User: My target is a zinc ribbon domain-containing protein from Burkholderiales. The site spans several strands and a neighbouring helical stretch, and my binder is an antibody Fv.

Target: MKIKSITNQHRRDFTAVYECQHCGHEQKGDGYDDAYFHEKVIPAMKCASCGKDGNEVTSVPSVPAHAVL

Starting design: VH: QVQLVQSGAEVKKPGASVKVSCKASGYTFTNYRINWMRQAPGQGLEWMGHILVEEGYAKYADKFQGRVTFTLDTSISTAYMELSRLRSDDTAVYYCARGDNFLAEGADYWGQGTLVTVSS VL: DVVMTQSPLSLPVTLGQPASISCRSSQSLVTSDGNTYLHWYLQKPGQSPQLLIYKVSNRASGVPDRFSGSGSGTDFTLKISRVEAEDVGVYYCMQNLLGRPTFGQGTKLEIK

In silico complex, binder last:
């Protein structure tokens, strides 16, 4: 999933519409505005419609580096 | 049938730690979050935090930040809550509850509760 | 934190009569997407809480239609059209606006 829009925020806590990069399905959820949540948690979110996450759009390289995945 | 089964009651001394287990069955464990709540005797419900099971991401209520840790063993569909540096006002029934990751519904299935008594 | 205030805290009711429980939030629970993340729970004597109503007015699975929820913004109401003996317990409202839920103090419903 990725963030389509932030619908409410207070300090670091937010509510957003998440959008699937694969099928365009939209899901509402909460989040936390820090680097870990944006860089690790959001890409791992699975779409409720197609079951894919944000990492399944790109080819997975054989060398694991967090900036490449 | 969705079910959450918690570990048994515990008696602890001030300064100790407690670890409560919550075993899930009847659904795909990684598709939901696990919330942790507590209820002091004769008092209302208090949210302690949650863990997103697939992502392994925990959010803690400010009151418990630094004293509570949520962990998982997905191989046995089990969540854990560990509360450290216990004090007498931590005496409560502790609940795990399943929650939707995308805020569609509230916590829909609750464990039976685990009484933790902290006394000197 | 969003403070949730319930009234009454104690609600004695005659069997077959209606009951109404109020819940007020310290700030609006409406998001810019139009959703309102307010939920109602019942904790029967000696039991864990159970979900009754989610997002203001939606009954959870298996909840009788004598339970209804309404409200908007900061003011919300749970109604029971005809109280039955199995409805005794403590009712809680809960908000989950930003993934940091808070509960009201609870309303103890009992048969008088």
């Amino acid at each position: 999933m990725k963030i389509k829009s932030i619908t409410n925020q207070h300090r670091r806590d937010f509510t957003a519409v998440y959008e699937c990069q694969h099928c365009g399905h939209e899901q509402k959820g909460d989040g936390y505005d820090d680097a870990y949540f944006h860089e690790k948690v959001i890409p791992a979110m699975k779409c409720a419609s197609c079951g894919k996450d944000g990492n399944e759009v790109t080819s997975v390289p054989s060398v694991p580096a967090h900036a490449v995945l | 049938q969705v079910q959450l089964v918690q570990s048994g009651a515990e008696v602890k001394k001030p300064g100790a730690s407690v670890k409560v287990s919550c075993k899930a069955s009847g659904y795909t464990f990684t598709n939901y979050r696990i919330n942790w709540m507590r209820q002091a005797p004769g008092q209302g419900l208090e949210w302690m935090g949650h863990i997103l099971v697939e992502e392994g991401y925990a959010k803690y209520a400010d009151k418990f930040q630094g004293r509570v840790t949520f962990t998982l063993d997905t191989s046995i569909s089990t969540a854990y809550m560990e509360l450290s540096r216990l004090r007498s006002d931590d005496t409560a029934v502790y609940y795990c509850a399943r929650g939707d990751n995308f805020l569609a519904e509230g916590a829909d299935y609750w464990g039976q509760g685990t009484l933790v008594t902290v006394s000197s | 934190d969003v403070v949730m205030t319930q009234s009454p805290l104690s609600l004695p009711v005659t069997l077959g009569q209606p009951a109404s429980i109020s819940c007020r939030s310290s700030q609006s629970l409406v998001t810019s997407d139009g959703n309102t993340y307010l939920h109602w729970y019942l904790q029967k004597p000696g039991q864990s809480p159970q979900l009754l109503i989610y997002k203001v007015s939606n009954r959870a699975s298996g909840v009788p239609d004598r339970f209804s929820g309404s409200g908007s913004g900061t003011d919300f109401t749970l109604k029971i059209s005809r109280v039955e003996a199995e409805d005794v317990g403590v009712y809680y409202c809960m908000q989950n606006l930003l993934g940091r839920p808070t509960f009201g103090q609870g309303t103890k419903l009992e048969i008088k």

How do they meet?

Expert: Every structure and outcome here is computed, and no binding has been measured. Numbering runs sequentially along each chain; binder residues are marked heavy or light, and unmarked ones are the target's.

Heavy F102 lies against Y18, Q27, K28 and G29, heavy E55 and heavy Y57 cover the helical stretch, and light L98 touches N8, H10, D13 and F14. Salt bridges reach D13, K28, D30 and K46.

User: Is heavy F102H + light N35K + light L97T likely to strengthen binding?

Expert: No, it is predicted to weaken it greatly. The candidate has no reliable pose, so its contacts are unknown. Histidine may pack less well than heavy F102, and light K35 may repel K28, but the mutations cannot be judged separately.

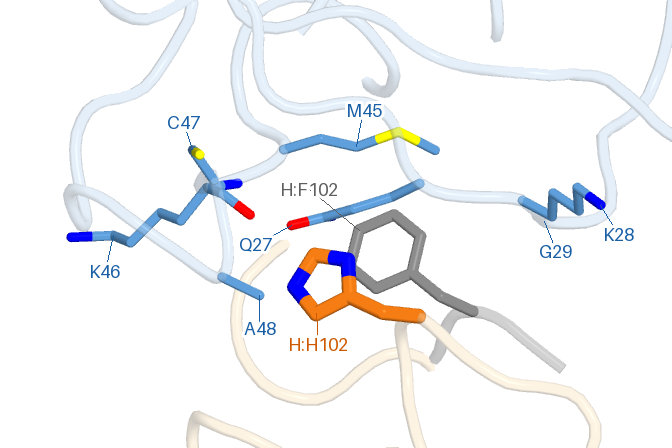
Heavy F102H is laid onto the earlier pose near Q27, K28 and M45, with the old side chain gray, the new one orange and target residues blue. Only one of the repeated predictions is pictured each time, with dashes for its possible hydrogen bonds; the description keeps to bonds found in a majority of the models.

User: Would ordering heavy E54N + light T31L give me a better binder?

Expert: Yes, a better one is predicted, and it becomes the current lead. Heavy N54 trades a salt bridge with K46 for a hydrogen bond to the A44 backbone, while still resting against K46. Light L31 packs against N8 and T15, where threonine only grazed T7 and N8. Either mutation could account for the gain.

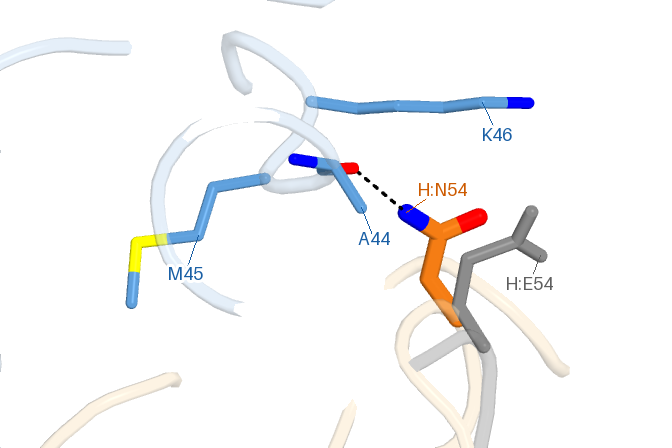
Heavy E54N is shown with A44, M45 and K46.

User: Hypothetically, would heavy H50W + heavy N54F + light L98G make binding worse or better?

Expert: Worse, by prediction, with no trustworthy placement. Phenylalanine cannot make heavy N54's side-chain hydrogen bond, glycine removes light L98's packing around N8 and F14, and tryptophan adds bulk near D30. Any of these might contribute.

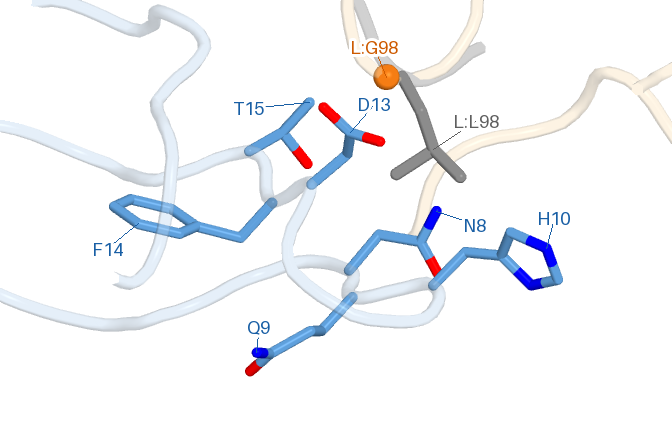
Light L98G is shown with N8, H10, D13 and F14.

User: Identify the impact of heavy R33H + heavy F102Y.

Expert: Predicted binding strength falls sharply. The pose is uncertain, but histidine, shorter and mostly neutral, probably cannot keep heavy R33's salt bridge with D30. Tyrosine may also disturb the packing at K28 and G29.

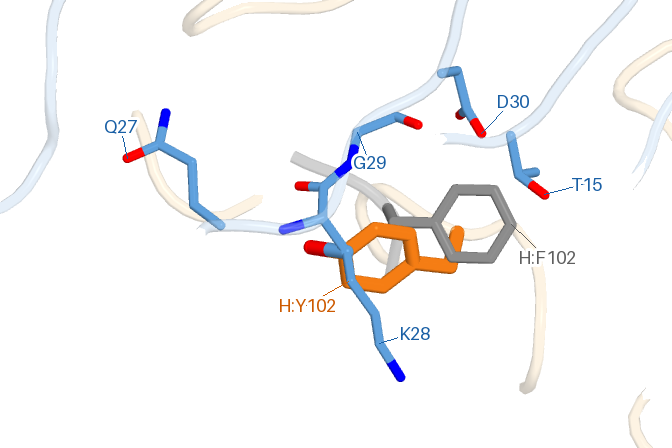
Heavy F102Y appears beside K28, G29 and D30.

User: Does heavy R33T + heavy F102H + light G99M strengthen or weaken the complex?

Expert: It weakens the modelled complex greatly, leaving no dependable pose. All three positions lie near D30, so a lost charge, a more polar ring and added bulk may each disrupt that patch.

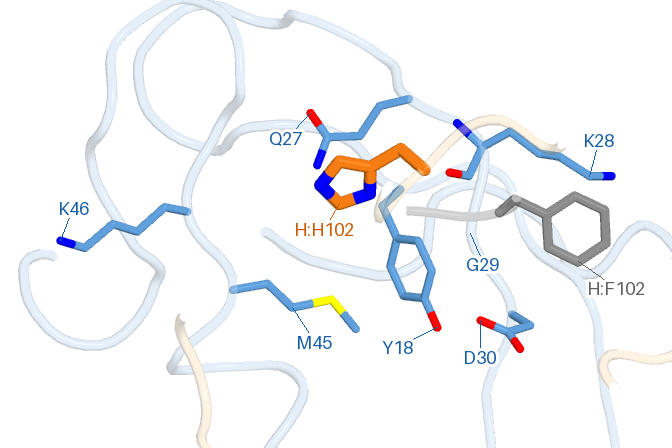
Heavy F102H is laid onto the earlier pose near K28, G29 and D30.

User: Is light G99R alone likely to strengthen binding?

Expert: No, much weaker binding is expected. Light G99 only brushes D30, and although arginine could in principle pair with that acid, no convincing pose emerges. There may be no room for a side chain, or the loop may need a backbone shape that glycine allows.

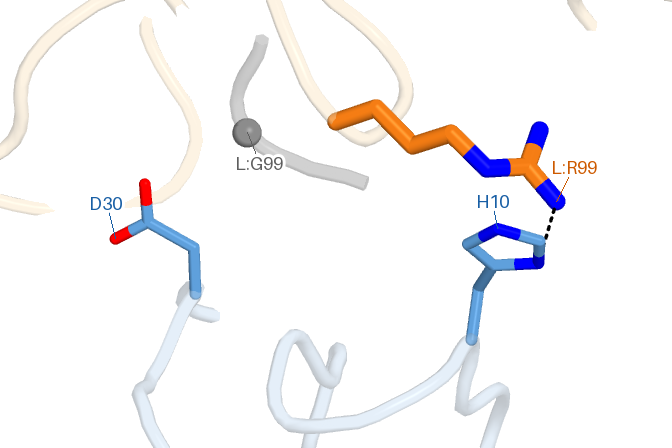
Light G99R is shown with H10 and D30.

User: Would ordering heavy F102Y + heavy A104G + heavy A107P improve on the current lead?

Expert: Yes, it is predicted to bind better and takes over as the current lead. The ring moves from T15, K28, G29 and D30 to Q27 and A48, and light S32 loses a hydrogen bond to the T7 backbone. Heavy positions 104 and 107 make no lasting target contact before or after, so the contacts do not explain the gain.

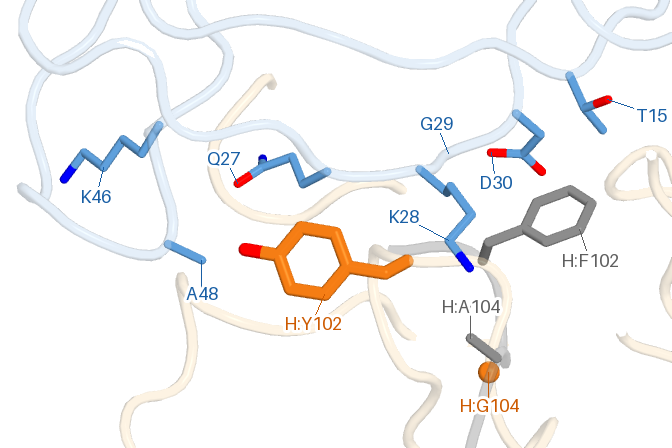
Heavy F102Y and heavy A104G appear with Q27, K28 and A48.

User: Would going back with heavy Y102F make binding worse or better?

Expert: Better in the model, so this candidate is now the current lead. Phenylalanine nestles against Y18, Q27, K28, G29 and M45, whereas tyrosine reached Q27 and A48. This partly hydrophobic spot seems to prefer a ring without a hydroxyl. The previous gain therefore probably comes from the retained heavy A104G + heavy A107P, perhaps through loop shape.

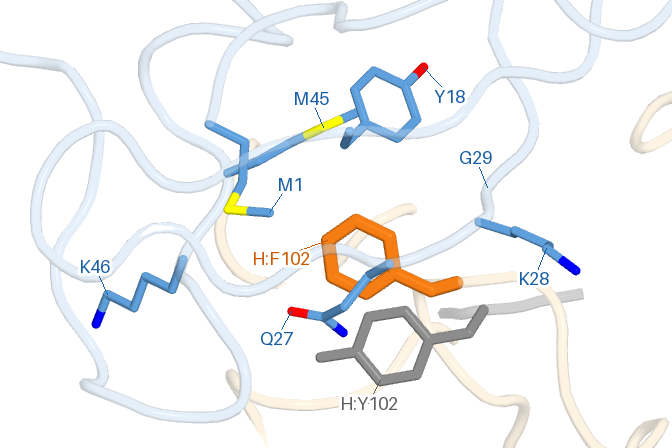
Heavy Y102F is shown among Y18, Q27, K28, G29 and M45.

User: What is the impact of heavy E55S + light L98S?

Expert: Computed binding strength drops steeply. Heavy E55 lay along V41, A44 and M45, and light L98 against N8, H10, D13 and F14, but the serines hardly reach the target. Heavy N54 also slips off K46. Serine is probably too short at one or both positions.

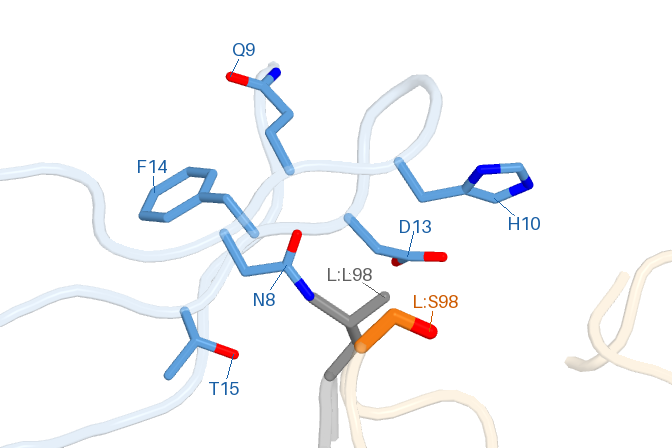
Light L98S appears with N8, D13, F14 and T15.

User: Does heavy F102Y + light D33S strengthen or weaken the complex?

Expert: It is predicted to weaken it severely. No pose is reliable, but serine cannot keep light D33's salt bridge with K28, which plausibly adds to the cost of tyrosine.

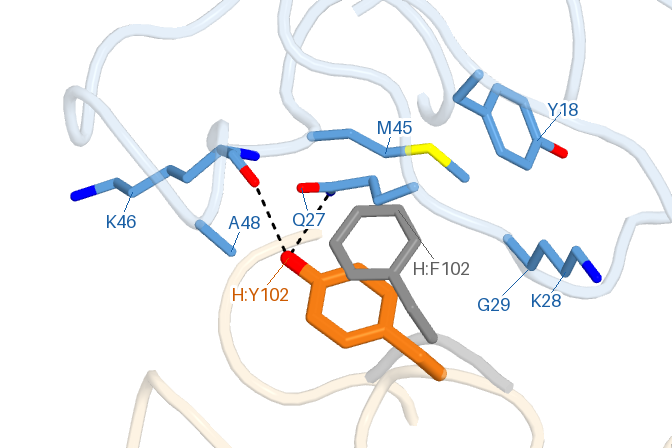
Heavy F102Y is shown near Y18, K28 and M45.

User: Is heavy E55F + light S32Y + light R100H likely to strengthen binding?

Expert: No, far weaker binding is predicted, without a credible placement. Light R100's salt bridge with D13 is probably lost, and the new rings may fit poorly near V41 and T7. Their shares cannot be separated.

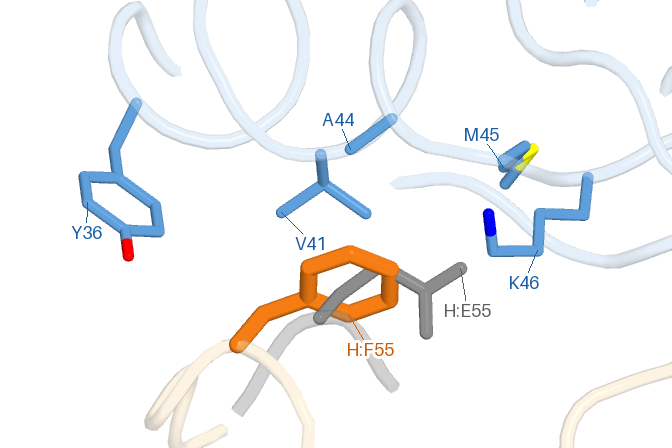
Heavy E55F appears beside V41, A44 and M45.

User: Would ordering heavy F102Y + light G99Q give me a better binder?

Expert: No, a much worse one is expected. Tyrosine hydrogen-bonds to Q27 and the K46 backbone but leaves Y18, G29 and M45. Light Q99 presses on D30, and heavy L103 loses its backbone hydrogen bond with K28. The new contacts apparently do not repay the displaced ones.

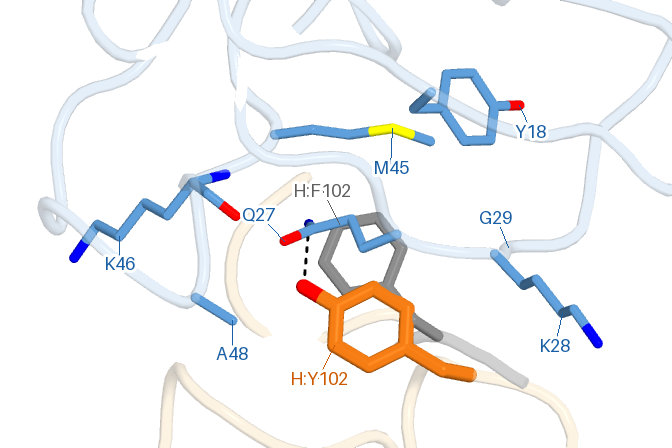
Heavy F102Y is shown with Y18, Q27, K46 and A48.

User: Hypothetically, would heavy N54P + heavy L103G make binding worse or better?

Expert: Far worse, by prediction. Proline loses the contacts with A44 and K46, while glycine gives up those with T15 and K28. Heavy E55 also leaves V41 and M45. New hydrogen bonds from heavy Y57 to D34 and from heavy F102's backbone to D30 suggest a shifted, poorer fit.

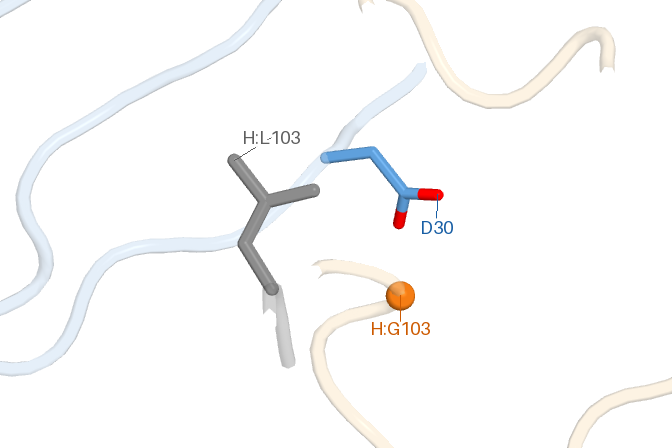
Heavy L103G appears near D30, with the old binder laid onto the new pose.

User: Identify the impact of light L97Q.

Expert: Predicted binding strength is essentially unaffected, and the current lead stays. Both leucine and glutamine merely skim N8 and T15, so this side chain seems to contribute little.

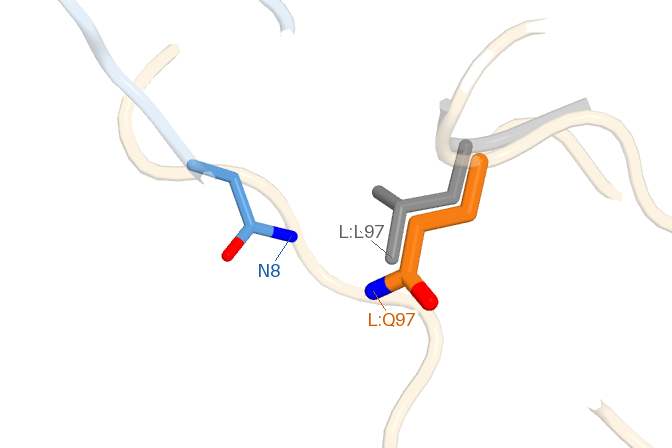
Light L97Q is shown beside N8.

User: Does light V30T + light N35D strengthen or weaken the complex?

Expert: It strengthens the modelled complex, and both mutations are carried forward. Light D35 forms a salt bridge with K28, which asparagine scarcely touched, while light position 30 has no steady contact either way. The charge pair is the likelier cause, though it is not tested alone.

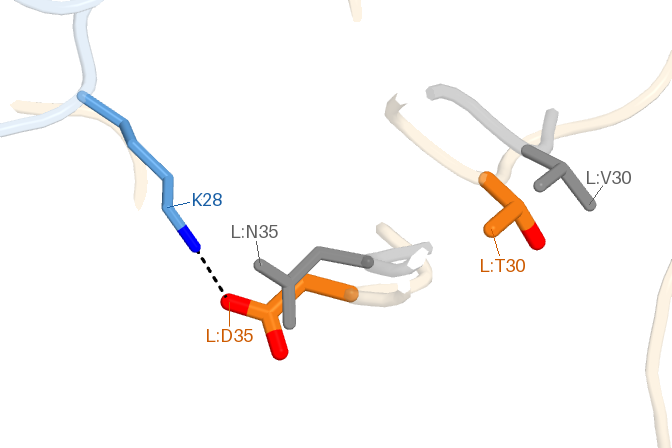
Light N35D and light V30T are shown with K28.

User: Is light L31T + light L98N likely to strengthen binding?

Expert: Yes, stronger binding is predicted, making this the current lead. Light N98 keeps leucine's packing against N8, D13 and F14 and adds hydrogen bonds to N8 and T15, suggesting that an amide suits these polar strands. The restored light T31 touches T7 as well as N8 and T15, light S32 regains its hydrogen bonds with T7, and heavy L103 shifts from K28 to D30. Both mutations may help.

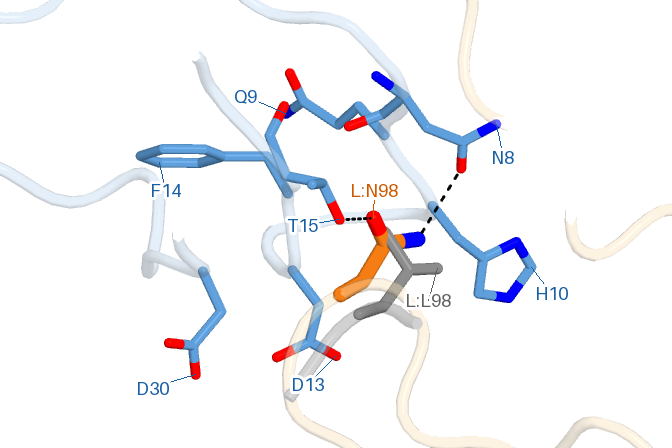
Light L98N appears among N8, D13, F14 and T15.

User: Would ordering light D35M + light G99H give me a better binder?

Expert: No, the prediction is a far worse one. Methionine gives up the salt bridge with K28, histidine leans on D30, and heavy F102 loses Y18, G29 and M45. Both lost charge and crowding are plausible causes.

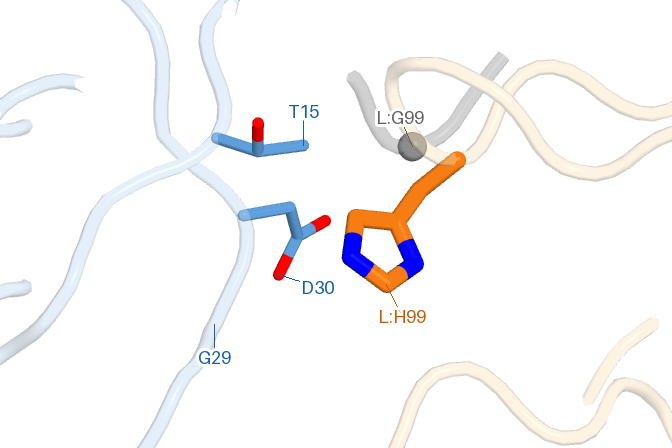
Light G99H is shown with T15, G29 and D30.

User: Would heavy K59W make binding worse or better?

Expert: Worse in the model. Tryptophan gains packing against D30, G31, Y32 and F37 but sacrifices lysine's salt bridge with D13. Charge appears to matter more here than added surface.

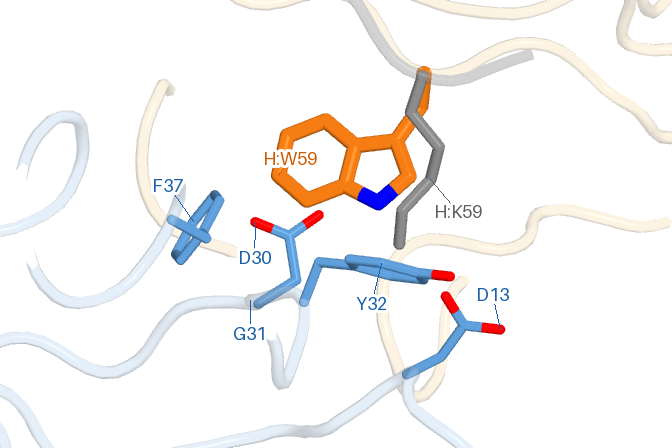
Heavy K59W appears with D13, D30, Y32 and F37.

User: Which candidate is best overall?

Expert: The current lead: VH: QVQLVQSGAEVKKPGASVKVSCKASGYTFTNYRINWMRQAPGQGLEWMGHILVNEGYAKYADKFQGRVTFTLDTSISTAYMELSRLRSDDTAVYYCARGDNFLGEGPDYWGQGTLVTVSS VL: DVVMTQSPLSLPVTLGQPASISCRSSQSLTTSDGDTYLHWYLQKPGQSPQLLIYKVSNRASGVPDRFSGSGSGTDFTLKISRVEAEDVGVYYCMQNLNGRPTFGQGTKLEIK

It differs from the start by heavy E54N + heavy A104G + heavy A107P + light V30T + light N35D + light L98N. It is predicted to bind far better, with a confidently modelled interface.

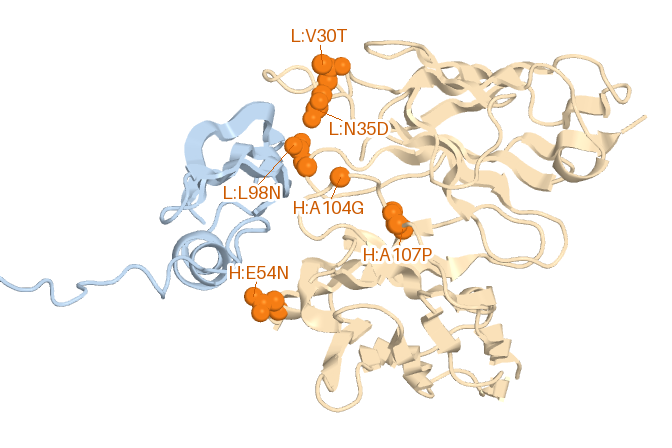
The whole final complex shows the target in pale blue, the binder in pale orange and side chains that differ from the start as orange spheres.

User: What does this target want from a binder?

Expert: The predictions favor matched charges along the strands: heavy R33 for D30, heavy K59 and light R100 for D13, and light D33 and light D35 for K28. They favor phenylalanine at heavy 102 against Y18 and M45, with heavy L103 alongside, and heavy E55 and heavy Y57 covering the helical stretch. Compact polar residues supply hydrogen bonds: heavy N54 to A44, light S32 to T7, and light N98 to N8 and T15. Heavy G104 and heavy P107, as a pair, seem to help indirectly.

They argue against tyrosine at heavy 102 and against trading heavy K59's charge for bulk. Removing the other salt bridges to the strands, or shrinking the packing side chains, also looks costly, though that evidence comes from combined mutations. Light 99 is best left as glycine, since every candidate with a side chain there is predicted to bind far worse.